Scientist: A valine among the charged residues of a helix marks the site on our target, large ribosomal subunit protein uL30m from Ostreococcus. The binder is a nanobody, and numbering runs sequentially along each chain.

Target: MSHLLVTLRRGTAGKPKTILQTLSALGLRKTRDARIVPNDAGARGKLNQVKHLVSVETLEDAERRVEALAKKRALRTPIVSEH

Starting design: QVQLQESGGGLVQAGGSLRLSCAASGTLSRVLSEGWYRQAPGKERELVAGIISGEYLKYADSVKGRFTISRDNAKNTVYLQMNSLKPEDTAVYYCAVLSLDYSRGRRLYRYWGQGTQVTVSS

The two are predicted to dock like this:
Amino acid sequence: MSHLLVTLRRGTAGKPKTILQTLSALGLRKTRDARIVPNDAGARGKLNQVKHLVSVETLEDAERRVEALAKKRALRTPIVSEH
Amino acid sequence: QVQLQESGGGLVQAGGSLRLSCAASGTLSRVLSEGWYRQAPGKERELVAGIISGEYLKYADSVKGRFTISRDNAKNTVYLQMNSLKPEDTAVYYCAVLSLDYSRGRRLYRYWGQGTQVTVSS
């Protein structure tokens, strides 16, 4: 089962109730909130309703992105510690 | 500051069992995934078991039915129960957490422990 990382990118002020309900069902309340959801038809249906407000990537892509950024920082600075 | 500390590794005979623990110190804002990875000499690090969003469990095919991942929320500790151990399970085991850190710009961070050696003799 693959999973998706969903991040709320835009504010919710003034959005229709149906959009707010979909975001609440996804657990997204504030900008930059992120949740992992299963990549299934139900989740994709919800994400389609709010695609203009969220970014979506596979969990694997998100993990690769975070690892690549950490590696790049290590090459540019002598010592980088993830505290 | 977040630190992950593994414990429970050691030397065990084939067929035996070990339980690994991963305790987190410091503040983790929102844990998105957590789990155990292993790396044997000359091989790349691989996922062994993970907990996604605190509810979805994932296991490598090679450990299904033998290993169980679990979490104690009160102790902020993740466990890996390893049964029916085989020599090919020999590796350094690492715990890792992917977290959304509210205090650091709501950016994603991946934290790693220092590793614990598991050696399974035949």

Colleague: That valine is the target's V66, on a helix with L59, E63 and E67. The site also takes in strand residues H3, L5 and R32 to I36. All structures and effects on binding here come from computation, not measurement.

Scientist: The starting sequence is our working design. Does L100K, in CDR3, make it stick better?

Colleague: No, predicted binding is worse. The binder's L100 rests against target D33 and A34, while the mutant has no reliable pose. Lysine may suffer from the target's nearby R32 and R35, despite the acidic D33.

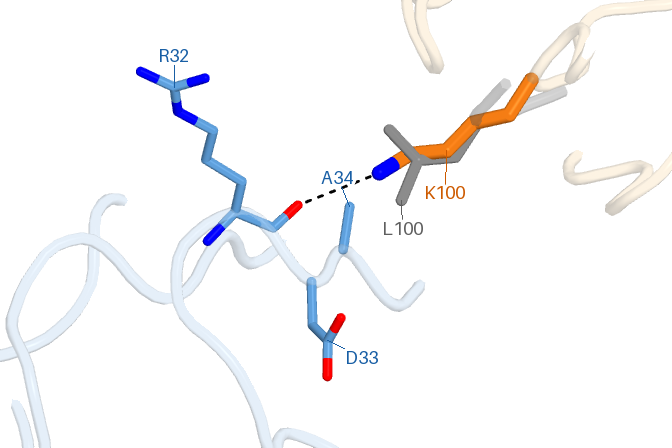
L100K near target R32, D33 and A34, with the old side chain gray, the new one orange and target residues blue. Dashes in these pictures mark polar contacts in a single prediction; the text counts only contacts that most of the models share.

Scientist: Does R30G, in CDR1, render the binder less effective?

Colleague: No, it is predicted to be about equally effective, so R30 stays. That arginine lies against the target's R35, and glycine makes no lasting contact. Lost packing and relief from charge repulsion may cancel out.

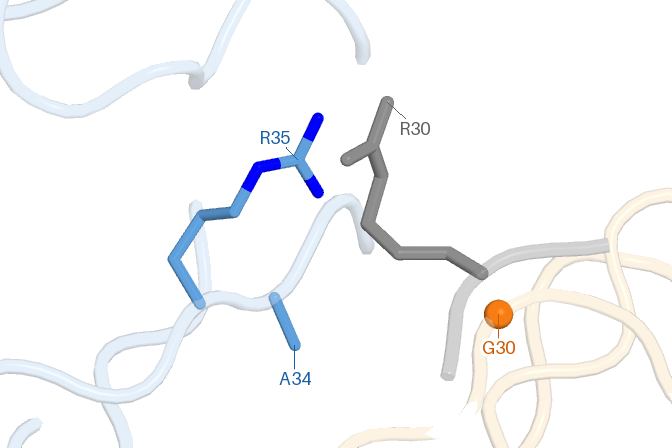
R30G with target A34 and R35.

Scientist: Is the CDR3 mutant with L108W and Y111E a downgrade?

Colleague: Yes, a large predicted downgrade, with no dependable pose. The binder's L108 sits against target V66, whereas its Y111 has no steady contact. Tryptophan may be too bulky there, but the new glutamate could also be responsible.

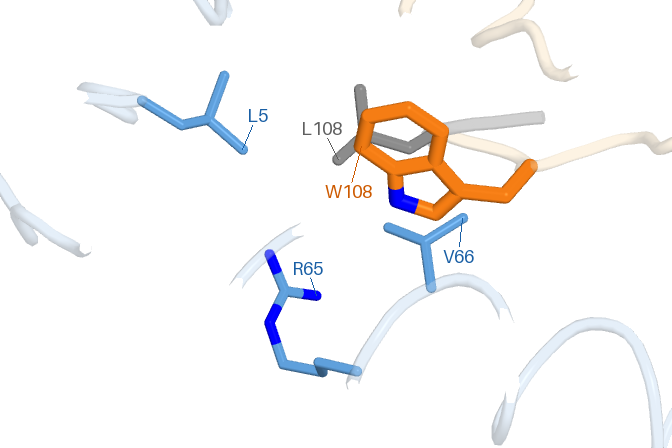
L108W with target L5, R65 and V66.

Scientist: Can L98F, also in CDR3, be regarded as beneficial?

Colleague: Yes, it is predicted to be beneficial, and it enters the working design. Leucine reaches only V66 on the target helix, while phenylalanine spans L59, A62, E63 and V66. The broad, nonpolar ring probably covers that face more fully. The binder's L108 also gains contact with target L5.

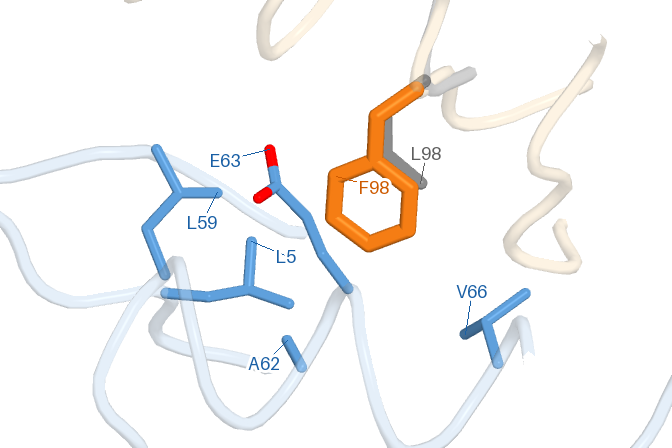
L98F with target L5, L59, A62, E63 and V66.

Scientist: Do L28I and S33A, together in CDR1, raise, lower or preserve binding?

Colleague: They sharply lower predicted binding, leaving the pose uncertain. The binder's S33 hydrogen-bonds to target E63, which an alanine side chain cannot do. Its L28 has no steady target contact but might support the loop, so either mutation could matter.

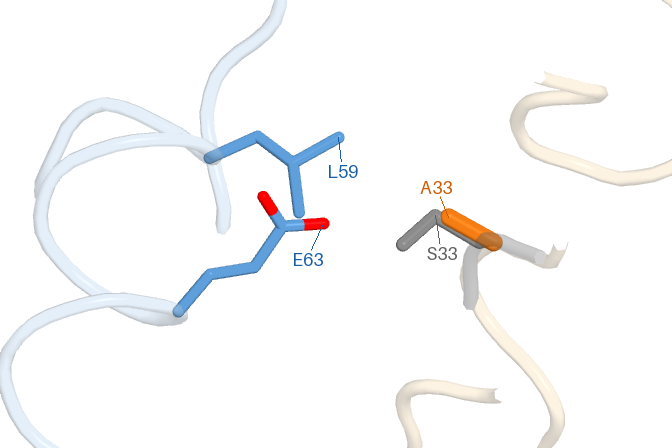
S33A, laid onto the earlier design's pose, with target L59 and E63.

Scientist: With Y56G in CDR2 and L100Y, is the binder stronger or weaker?

Colleague: Much weaker, by prediction. The binder's Y56 lies against target M1 and H3 and hydrogen-bonds to the M1 backbone, all of which glycine forfeits. Its new Y100 gains backbone hydrogen bonds to target R32 and D33. Losing the CDR2 ring may outweigh that gain, though neither mutation is tested alone.

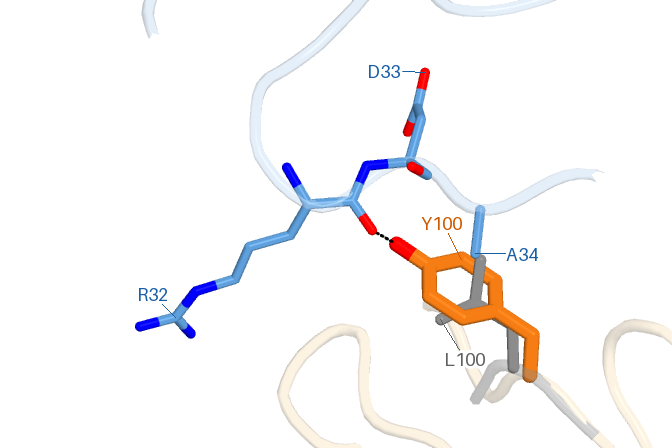
L100Y with target R32, D33 and A34.

Scientist: Does I52L, in CDR2, improve binding?

Colleague: No, computed binding gets worse. Leucine keeps isoleucine's contacts with target H3 and L59 and adds I36. Elsewhere, though, the binder loses its S33 hydrogen bond to target E63, its Y56 packing on M1 and its R30 packing on R35. The different branching may seat the loops less well.

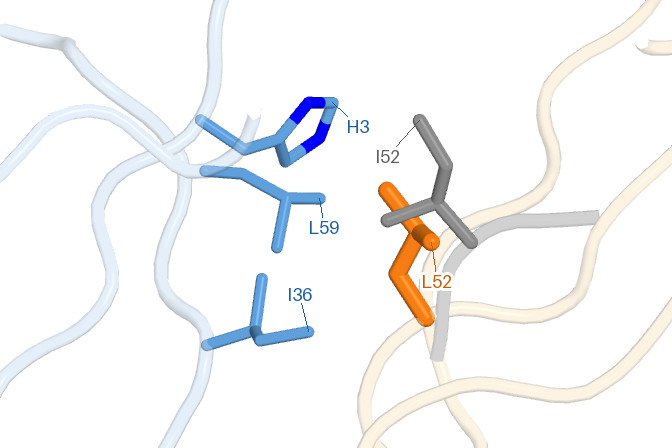
I52L with target H3, I36 and L59.

Scientist: Does G105A, in CDR3, make the binder less effective?

Colleague: No, it is modelled as about equally effective, and we keep glycine. The backbone of G105 hydrogen-bonds to target R32, which alanine only grazes. That bond appears dispensable.

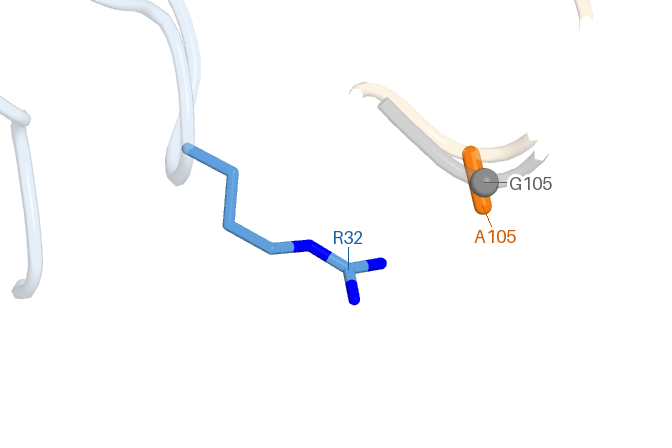
G105A with target R32.

Scientist: Should the CDR3 mutant with L100N, R107Y and R110K be considered a downgrade?

Colleague: No, it is a predicted upgrade, and all three mutations join the working design. Asparagine at 100 hydrogen-bonds to the backbone of target R32 and A34, where leucine only packs against the strand. The binder's R107 has no steady contact, but Y107 rests on target T7 and R32 and hydrogen-bonds to R9. Lysine at 110 keeps the salt bridges to target E63 and E67. Neutral polar groups plausibly suit this arginine-rich surface, although the credit cannot be divided.

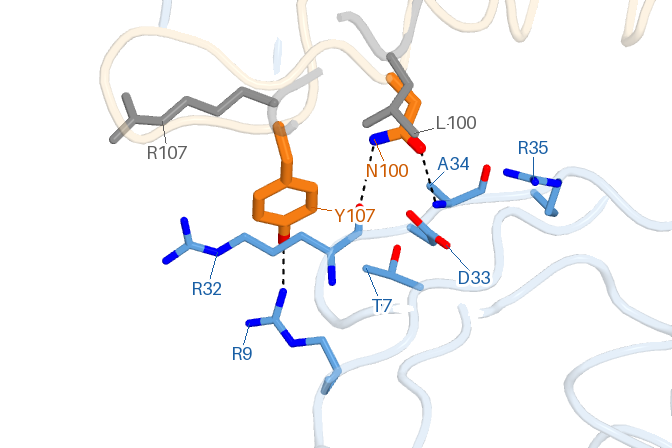
L100N and R107Y with target T7, R9 and R32 to R35.

Scientist: Are F98Y, G105S and Y109Q beneficial together?

Colleague: No, they are predicted to be very detrimental. The pose shifts, and Y98 retains only target E63 from phenylalanine's broad footprint. Binder positions 105 and 109 lose their faint contacts with target R32 and V66. I suspect the added hydroxyl suits the nonpolar patch poorly, but it is not isolated.

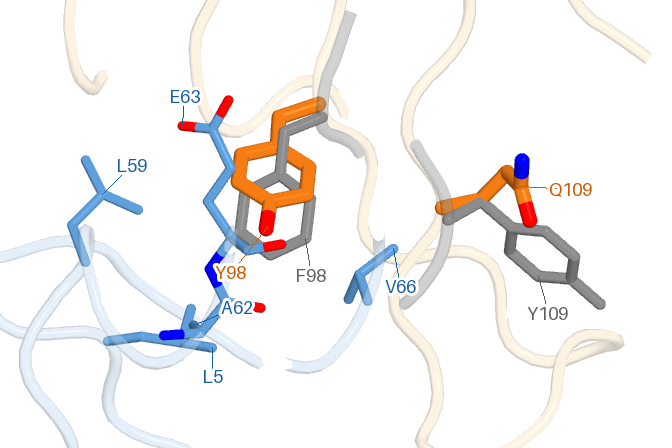
F98Y and Y109Q with target L5, L59, A62, E63 and V66.

Scientist: What about K58M in CDR2, with F98P and Y107R: is binding raised, lowered or preserved?

Colleague: Greatly lowered in the prediction, with no trustworthy pose. Methionine cannot form the binder's K58 salt bridge to target E60, proline lacks the ring that covers the helix, and arginine at 107 brings positive charge back toward target R9 and R32. Any of these could contribute.

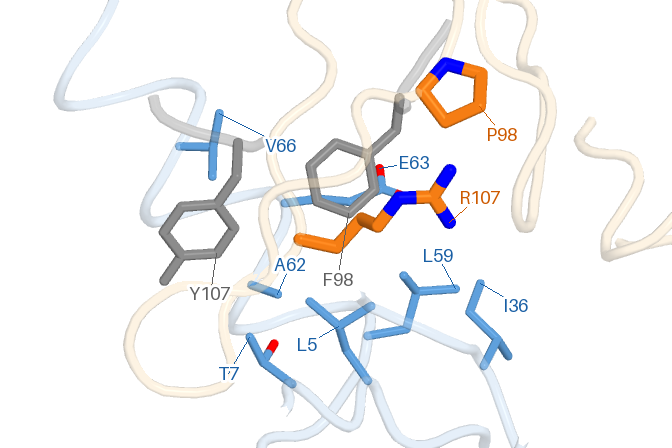
Y107R and F98P, laid onto the earlier design's pose, with target L5, T7, I36, L59, A62, E63 and V66.

Scientist: Is the mutant with R30I and Y102H stronger or weaker than the working design?

Colleague: It is predicted to be stronger, and becomes the working design. Isoleucine at 30 still packs on target R35, without the like charge. In CDR3, histidine at 102 keeps tyrosine's hydrogen bond to target D33 but gives up packing on K30 and R32. Keeping contact while removing repulsion would fit the neutral R30G result, though histidine may contribute too.

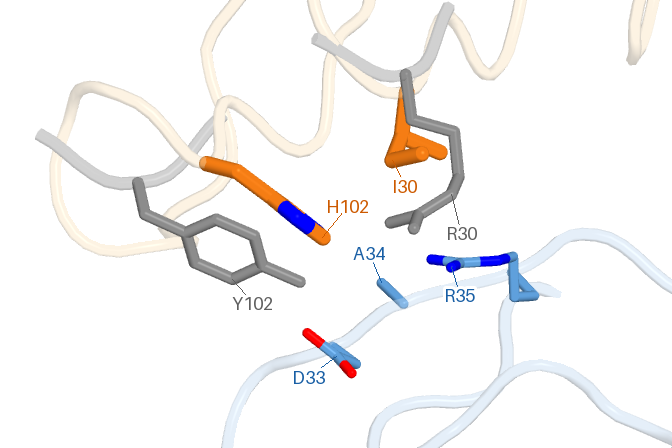
Y102H and R30I, with the old binder laid onto the new pose, beside target D33, A34 and R35.

Scientist: Does L32T, in CDR1, help the binder stick?

Colleague: No, predicted binding is far worse, and the pose becomes unreliable. The binder's L32 nestles against target L5, R35 and I36. Threonine is shorter and more polar, so it probably cannot fill that largely hydrophobic spot.

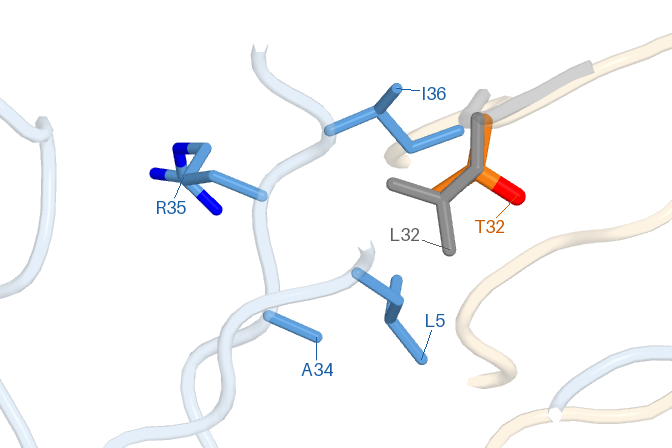
L32T with target L5, A34, R35 and I36.

Scientist: Do S33E, Y56R and L108I render it less effective?

Colleague: Yes, it is expected to be less effective. Glutamate at 33 replaces a hydrogen bond to target E63 with a like charge, and the binder's K110 loses its bridge to E63. Arginine at 56 hydrogen-bonds to target H3 but lets go of M1. Isoleucine at 108 keeps target L5 and V66 and adds A34. Charge repulsion is a plausible cause, though unproven.

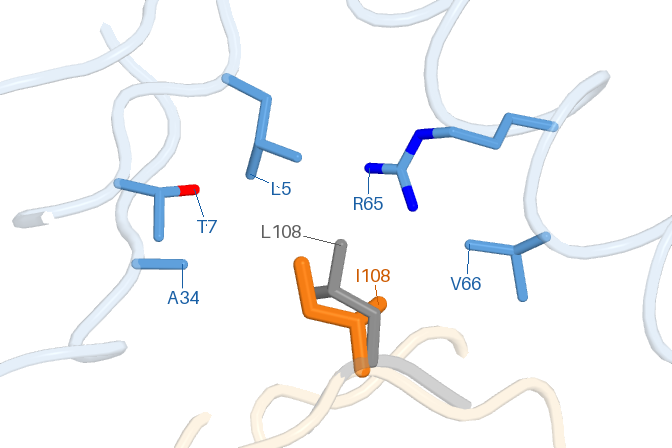
L108I with target L5, T7, A34, R65 and V66.

Scientist: Would F98R count as a downgrade?

Colleague: Yes, a severe one by prediction, with no convincing pose. Although target E63 is close, phenylalanine's other partners are the nonpolar L59, A62 and V66. Burying a charge among them is probably costly.

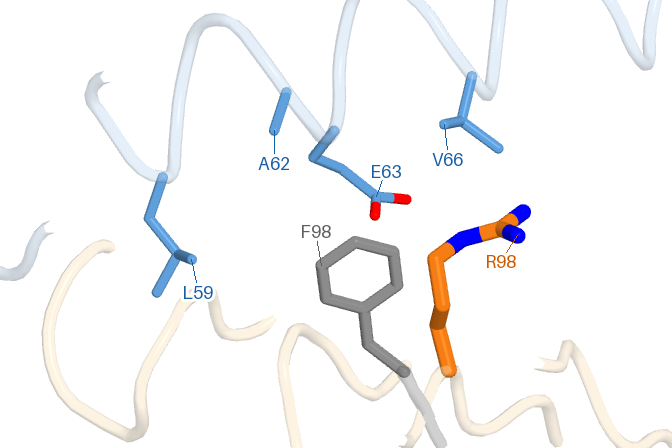
F98R with target L59, A62, E63 and V66.

Scientist: Can F98Y with N100M be regarded as beneficial?

Colleague: No, the pair is computed to be highly detrimental and yields no reliable pose. Tyrosine again brings a hydroxyl to the target's nonpolar helix patch, and methionine's side chain cannot reproduce asparagine's hydrogen bonds to the target strand. Both may hurt.

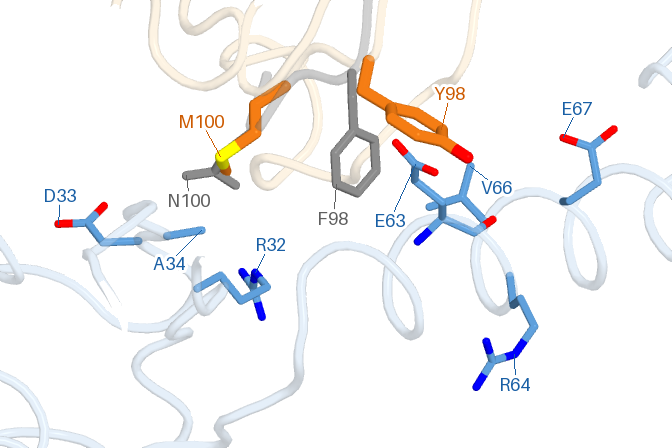
F98Y and N100M with target R32 to A34, E63, R64, V66 and E67.

Scientist: Does N100M with K110Y raise, lower or preserve binding?

Colleague: It lowers modelled binding substantially. Methionine still touches target D33 and A34, but the backbone hydrogen bonds vanish. Tyrosine at 110 lies along target E63, V66 and E67 without lysine's salt bridges. The binder's framework R45 picks up a bridge to E67, yet packing seems a poor substitute for the lost polar contacts.

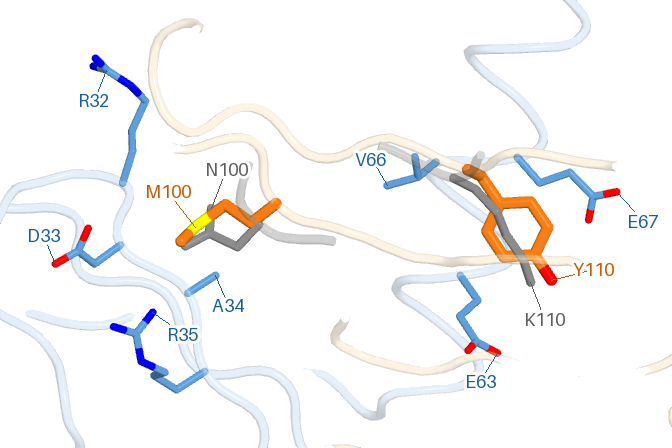
N100M and K110Y with target R32 to R35, E63, V66 and E67.

Scientist: Is the L108M mutant a stronger or weaker binder?

Colleague: Weaker, according to the prediction. Leucine touches both target L5 and V66, while methionine keeps only L5. A branched side chain may span the strand and helix better.

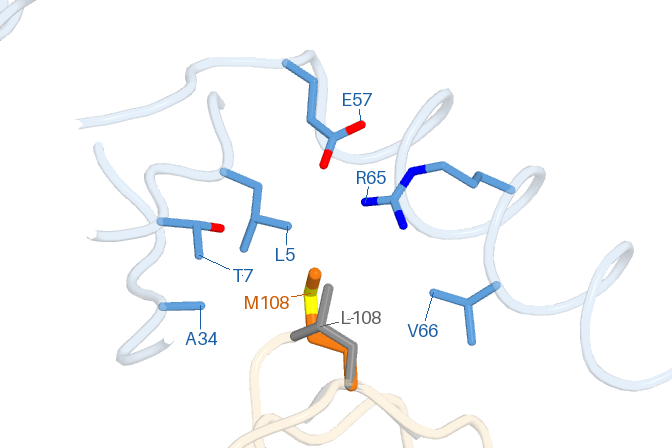
L108M with target L5, T7, A34, E57, R65 and V66.

Scientist: Which design comes out best overall?

Colleague: The one carrying R30I, L98F, L100N, Y102H, R107Y and R110K. Its predicted binding is far better than the starting design's, and its interface is modelled with confidence.

Final design: QVQLQESGGGLVQAGGSLRLSCAASGTLSIVLSEGWYRQAPGKERELVAGIISGEYLKYADSVKGRFTISRDNAKNTVYLQMNSLKPEDTAVYYCAVFSNDHSRGRYLYKYWGQGTQVTVSS

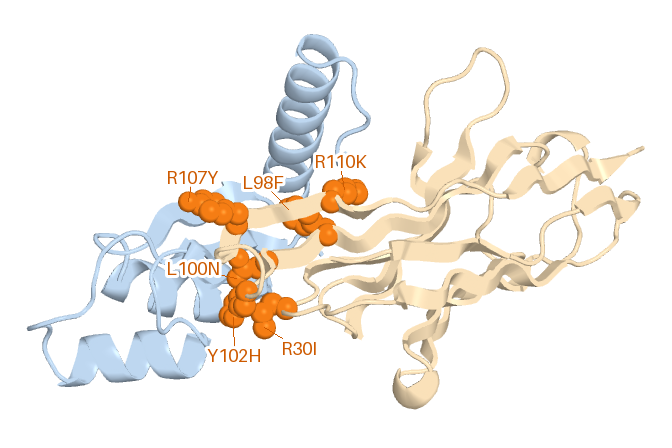
The whole final complex, with the target pale blue, the binder pale orange and side chains that differ from the start as orange spheres.

Scientist: So what does this target want from a binder?

Colleague: The predictions favor a hydrophobic core, and single mutations show this most clearly. That means phenylalanine at binder position 98 over target L59, A62 and V66, leucine at 32 against L5 and I36, leucine at 108 between L5 and V66, and isoleucine at 52 against H3 and L59.

The evidence for the rim comes mostly from combined mutations. It favors asparagine at binder position 100 for the target's strand backbone, histidine at 102 for D33, serine at 33 for E63, and lysines at 58 and 110 for the helix glutamates. Tyrosines at 56 and 107 and isoleucine at 30 supply uncharged packing.

The predictions argue against charge or a hydroxyl at binder position 98, a short polar residue at 32, lysine at 100, an acid facing target E63, and assuming that similar hydrophobic side chains are interchangeable.